Designing a minibinder for a transferrin-like protein

The target is a transferrin-like protein from Calyptratae, or possibly one domain of it.

Target sequence: MLQFIFLLAFTTLAAAQEAVYAPNFHRGAYRLCTYKEVDHEKCLHTVEEAKKNVINLELECVHKNNRSECIEAVRYGSSDLTVLTGHGYREARRERLRPILFAREDNSSLSIAVVPRSITLVDLQEAPIQLNQSNHRAFHAAAYFNLRRGHDICGFMKTSLMPYIRIEDSARYQPQEDEILVCSNLLTAEFEDYQRCNVEAGLQRAIFARQHLHRSDTHRIQQIFQTILEEFNSQSERFNFFGSFSESDNVIFKNNTIGFDLRPTYRNGVNERVFNSLHCNDEHQPHDPRVLE

Starting binder sequence: MSDAEFEEYLEALANVVAPGNDDPERKALMKEVLRRIFERRRARRRAGLPPFDEEDEEYLRSRGLTEYEQDRIRLFIYDPYPFV

Here is the predicted structure of the unmutated complex.
Amino acid sequence: MLQFIFLLAFTTLAAAQEAVYAPNFHRGAYRLCTYKEVDHEKCLHTVEEAKKNVINLELECVHKNNRSECIEAVRYGSSDLTVLTGHGYREARRERLRPILFAREDNSSLSIAVVPRSITLVDLQEAPIQLNQSNHRAFHAAAYFNLRRGHDICGFMKTSLMPYIRIEDSARYQPQEDEILVCSNLLTAEFEDYQRCNVEAGLQRAIFARQHLHRSDTHRIQQIFQTILEEFNSQSERFNFFGSFSESDNVIFKNNTIGFDLRPTYRNGVNERVFNSLHCNDEHQPHDPRVLE
Amino acid sequence: MSDAEFEEYLEALANVVAPGNDDPERKALMKEVLRRIFERRRARRRAGLPPFDEEDEEYLRSRGLTEYEQDRIRLFIYDPYPFV
């Protein structure tokens, strides 16, 4: 009788201890894998600043030589988290990682499609896209807009033919009377409606983890990065995580990060069809490791 | 939007969701599907209901559309900027 009671208690305790040791259970700190030197330095600096300020951040830093090694480290449990954008989304999904937390990037750095007010739906279907801006967001916006039109998402063209579509930054654009916006549904709207009429901001930076991560871990991780946002911002006396670090901007997360959400800000950020735009640079653009980030 | 503007939009959208399809019967099918979906969306929006539901999903499945074509249609229904 007593031995049977001990066996039941032992098996119950063993099950609870196995659950505590599972790769997705909380371990006192989550390991963030970085693959750029400056990102690792910032991670270490952040952990040190948290200790100096008596903040229990529950974060550790792991460094690997490249993105694939961080994805592998998270896949097989030698790390817990990695921050990805651009090409990393597709690679991580093939490796059974999922995005668990999305950086909300402020100030409506939305890409907008600007056209002559006289444009027709017929013109719009065939109008070439002008890429006067050689930046990552304009490139992604052009590919996304071609997806919406049913064009080859890599087939955007630089041309002077009229009428044409100009990709602009909503934060810099000055409204003109002879211009109007084209929305993702191919209808037009005035600039005042740009929050509802745009070609989105492209892929957010997101934290990726193993596919089976428990929801309680997800919320704890959200709390870690929300704490970083609250304690180490531009108002901090000692350290601004969202400012320049070692003469680099947008280290780990973009400087304009204002929150961390469990869902993407824009649907195209996780949409399979958008991922096709991520290979366009292999054949159509000079190599630039920042083009899709 | 006027009825004429709506018809013109449906014509343009049919070309967009099935690009490169010159088959008149296939284009007519796409236009019929889009009309039903967007007319229902309008009615549901006026009633304060979700613009797309399981009835619409079942309808899409029932019309012999490829999964690609269905995803193209969903792209415009889940658009956060629905002026139609």

All structures and binding effects described here are computed predictions, not measurements.

Problem: What happens with L13Y/Y78D, which changes the binder's first and fourth helices together?

Solution: Computed binding goes down sharply, and the starting design remains the parent sequence. In the parent, L13 has no lasting contact with the target, while Y78 rests against target R267. An aspartate might seem a good partner for arginine, but the variant cannot be placed reliably, so its contacts are unknown. Either substitution could be responsible.

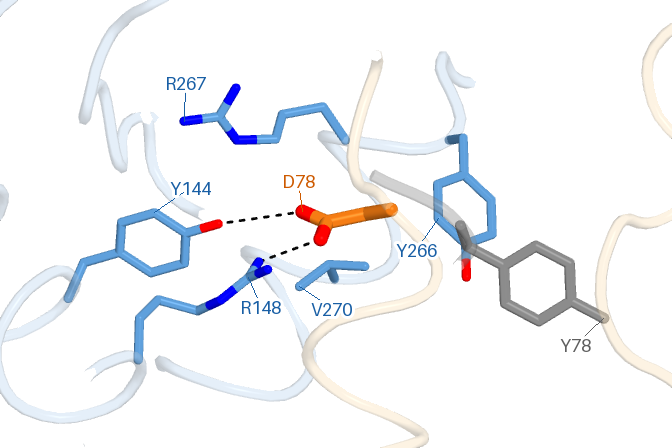
Y78D near target R148, Y266 and R267, with the old side chain in gray, the new one in orange and target residues in blue. Only one of the repeated predictions is pictured each time, with dashes for its possible hydrogen bonds; the description keeps to bonds found in a majority of the models.

Problem: How does A12I, in the binder's first helix, affect the complex?

Solution: It is predicted to be helpful, and the variant becomes the parent sequence. Alanine touches only target L121, whereas isoleucine also reaches V122 and Q125. The larger hydrophobic side chain probably covers a helical patch of the target that a methyl group leaves partly exposed.

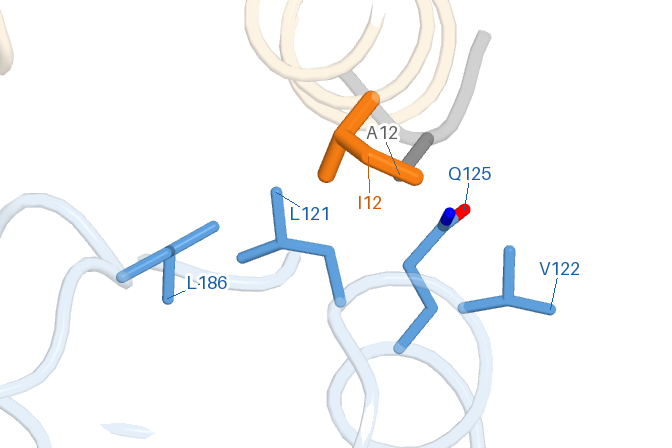
A12I with target L121, V122, Q125 and L186.

Problem: What does Y9V do, about one turn earlier on that helix?

Solution: It is predicted to destabilize the complex strongly and is dropped. Binder Y9 hydrogen-bonds to the backbone of target N185 and lies against L187. The variant has no trustworthy docked arrangement, but valine is much shorter and has no side-chain hydrogen-bond donor, so it probably cannot fill either role.

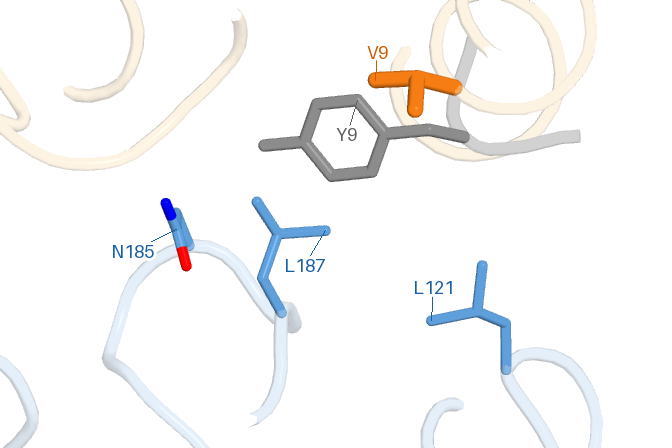
Y9V with target L121, N185 and L187.

Problem: How does the binder respond to E8Y/I77F, which adds aromatic rings to its first and fourth helices?

Solution: Computed binding falls steeply, so the parent sequence stays. Binder E8 normally leans on target L121, and I77 makes no consistent contact. The variant's position on the target is uncertain. Either ring might crowd the interface or disturb the binder's own fold, but their effects cannot be separated.

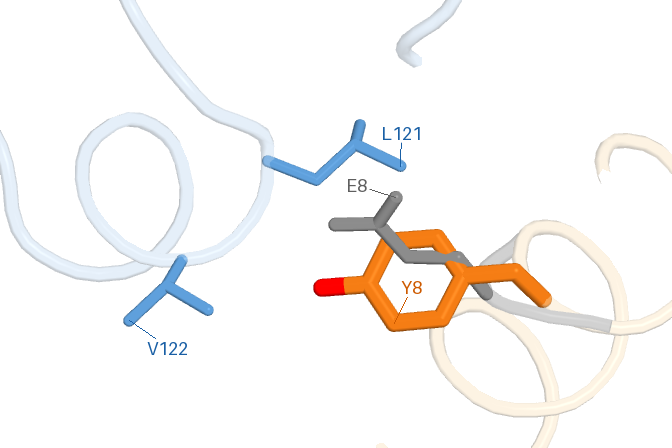
E8Y beside target L121 and V122.

Problem: What is the effect of F76Q in the binder's fourth helix?

Solution: The substitution is predicted to be very harmful and is not kept. Binder F76 nestles against target R148, N185 and L186, bridging a helix and a loop that leads into a strand. No reliable binding mode emerges with glutamine. A flexible polar amide is probably a poor replacement for the flat, nonpolar ring.

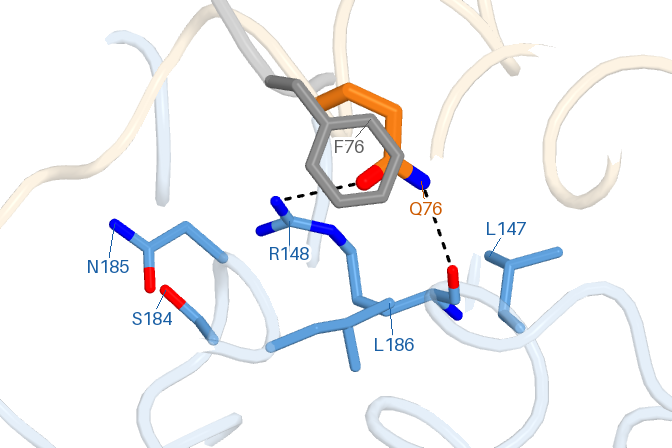
F76Q with target R148, N185 and L186.

Problem: What follows from P82Q in the binder's C-terminal loop?

Solution: Computed binding drops a long way, and the parent is retained. P82 has no persistent target contact in this parent, and the variant cannot be docked with confidence, so contacts do not explain the result. Proline restricts the backbone and may hold neighboring residues in position.

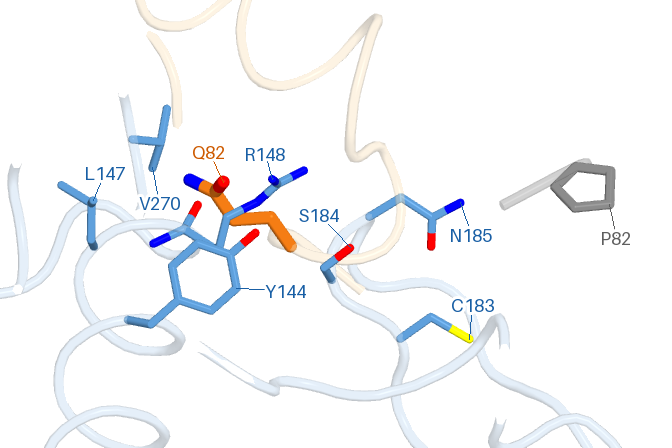
P82Q, laid onto the parent's pose, near target Y144, R148 and N185.

Problem: How does the binder fare with a lysine in its fourth helix, through F76K?

Solution: A large destabilization is predicted, and the variant is set aside. Its placement is again unreliable. Lysine gives up the ring that meets target R148, N185 and L186, and could bring a positive charge close to R148. Since neutral glutamine also fares badly, losing the ring is the simpler explanation.

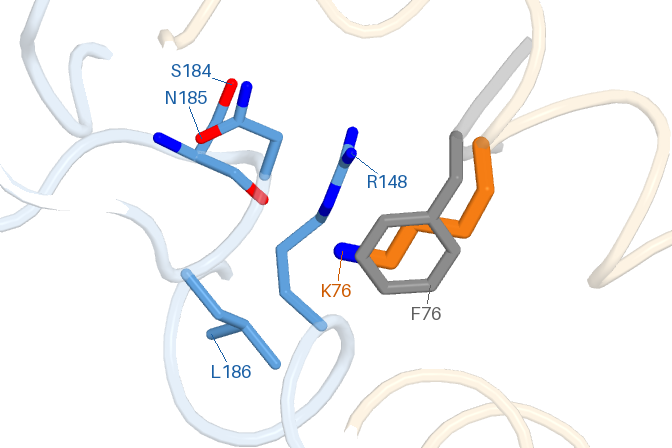
F76K, laid onto the parent's pose, with target R148, N185 and L186.

Problem: What comes of P19D/Y78F, in a binder loop and the fourth helix?

Solution: The pair is predicted to be harmful, leaving the parent unchanged. Binder P19 sits against target G150, and Y78 against R267, but the variant's contacts cannot be established. Phenylalanine keeps the ring and removes only the hydroxyl, while aspartate replaces a rigid residue with a charged one. Either could account for the loss.

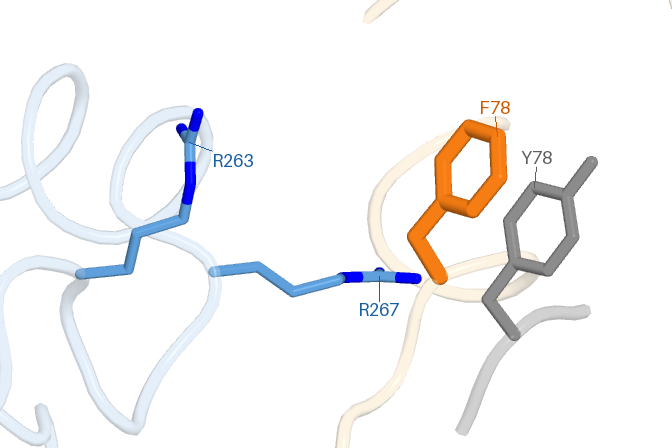
Y78F near target R263 and R267.

Problem: What does F76Y/P80A do to the binder's fourth helix and the loop after it?

Solution: Computed binding goes down substantially, and neither substitution is carried forward. In the parent, F76 meets target R148, N185 and L186, while P80 only grazes T265. The variant has no dependable fit to the target. The added hydroxyl may be hard to accommodate, or alanine may loosen the loop, so tyrosine alone cannot be blamed.

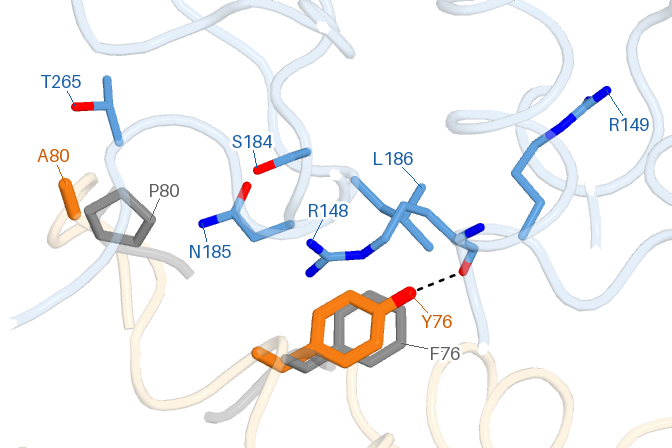
F76Y/P80A with target R148, N185, L186 and T265.

Problem: How does Y81H, in the binder's C-terminal loop, change the prediction?

Solution: It is predicted to stabilize the complex and joins A12I in the parent sequence. Tyrosine lies against target R196, whereas histidine only brushes N185 and R196. Elsewhere, binder D71 gains a salt bridge with target R273. The smaller ring may let the binder settle differently, though its own light contacts do not explain the gain.

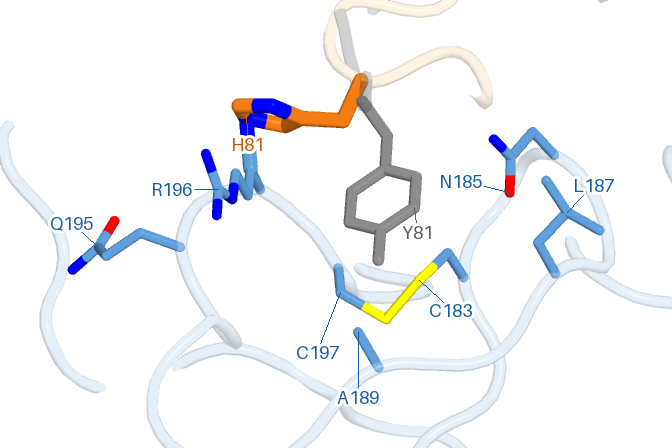
Y81H with target N185, L187 and R196.

Problem: What happens with M1R at the binder's N-terminus?

Solution: Computed binding goes down, so methionine stays. Binder M1 touches target L187, while arginine finds no lasting partner. A flexible nonpolar side chain probably suits this leucine better than a charged one that prefers water.

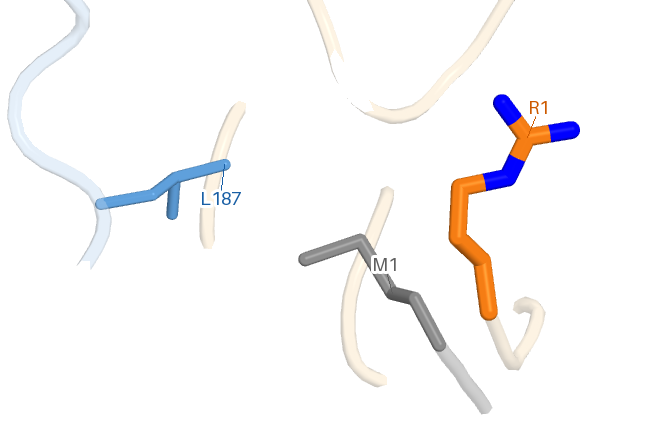
M1R beside target L187.

Problem: What is the result of S2D/I12T, in the binder's N-terminal loop and first helix?

Solution: This variant is predicted to be harmful and is discarded. Neither residue at binder position 2 engages the target steadily, and threonine touches target L121 and Q125 just as isoleucine does in this parent. Binder F83 gains contact with target C183, but the salt bridge from binder D71 to target R273 disappears. Smaller, more polar threonine may cover the patch less well, although S2D could also contribute.

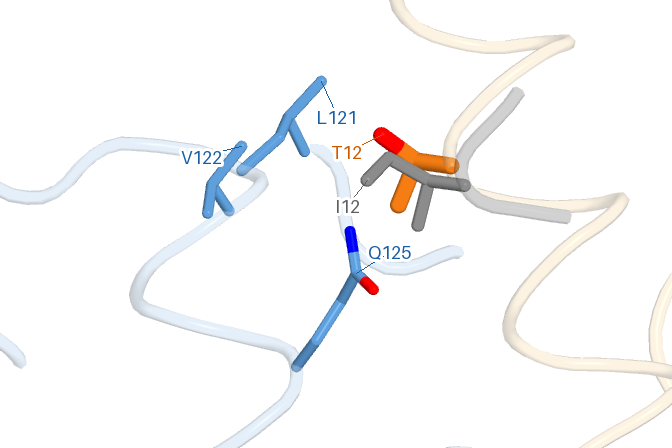
I12T with target L121, V122 and Q125.

Problem: How does Y78E, in the binder's fourth helix, play out?

Solution: Computed binding decreases greatly, and the parent keeps its tyrosine. Binder Y78 now rests on target Y266, and glutamate does so too, while binder H81 gains contact with target L187. The list of partners therefore does not explain the drop. A charged carboxylate may simply be a poorer neighbor for Y266 than an aromatic ring is.

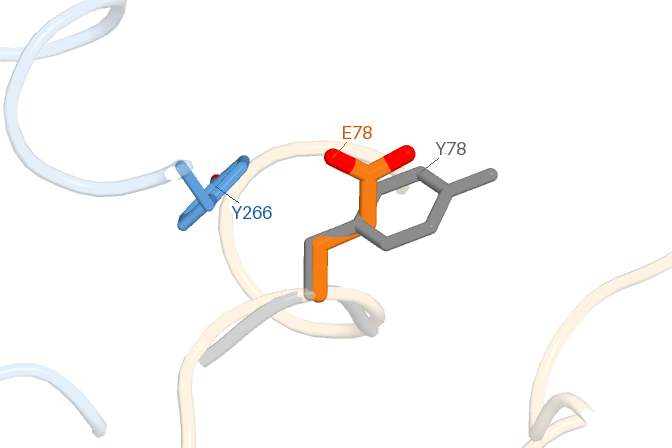
Y78E beside target Y266.

Problem: What does Y9W/V16A do in the binder's first helix?

Solution: Computed binding goes up, and both substitutions enter the parent sequence. Like tyrosine, W9 hydrogen-bonds to the backbone of target N185 and lies against L187. Binder A16 keeps valine's contact with target R149 but gives up L186, which binder I12 now reaches. The larger ring and smaller neighbor may allow a closer fit, but neither can be credited alone. The salt bridge from binder D71 to target R273 is lost, suggesting it is dispensable.

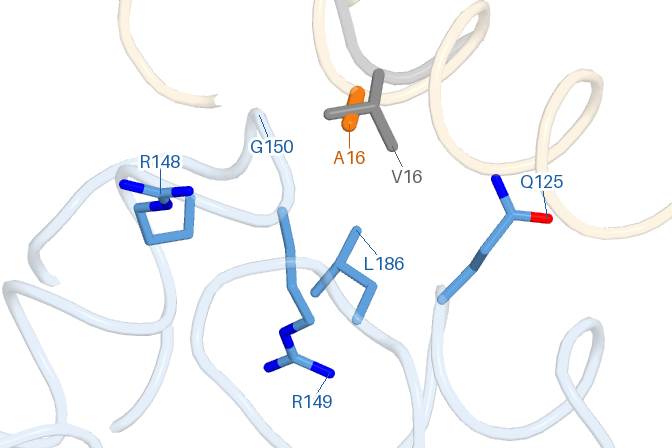
V16A with target R149, G150 and L186.

The best design overall carries Y9W/A12I/V16A/Y81H. Its predicted binding is far better than that of the starting design, and its interface is modelled with confidence.

Final binder sequence: MSDAEFEEWLEILANAVAPGNDDPERKALMKEVLRRIFERRRARRRAGLPPFDEEDEEYLRSRGLTEYEQDRIRLFIYDPHPFV

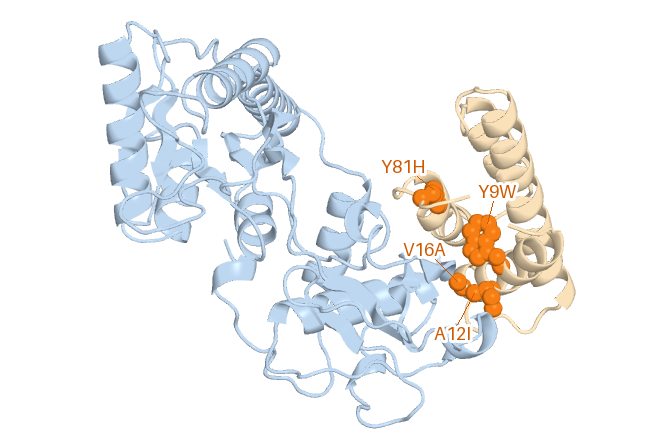
The final complex, with the target in pale blue, the binder in pale orange and side chains that differ from the start as orange spheres.

For this target, the predictions favor nonpolar coverage of L121, L186 and L187, combined with hydrogen bonds to the nearby backbone. On the binder's first helix, that means a large aromatic hydrogen-bond donor at position 9 facing target N185, and isoleucine at 12 against target L121, Q125 and L186. Alanine suits position 16 when paired with W9, and methionine is preferred to arginine at position 1.

On the fourth helix and the loop beyond, the predictions favor phenylalanine at binder position 76, tyrosine at 78, histidine at 81 and proline at 82, which touches target R196 in the final model. That model also has binder D79 forming salt bridges with target R148 and R267, while binder R72 and the backbone of L75 hydrogen-bond to target L147 and R148, respectively, though none of these three binder positions is varied. The changes to avoid, by these predictions, are trading the rings at 9, 76 and 78 for small or polar side chains, and replacing P82 with a flexible residue such as glutamine.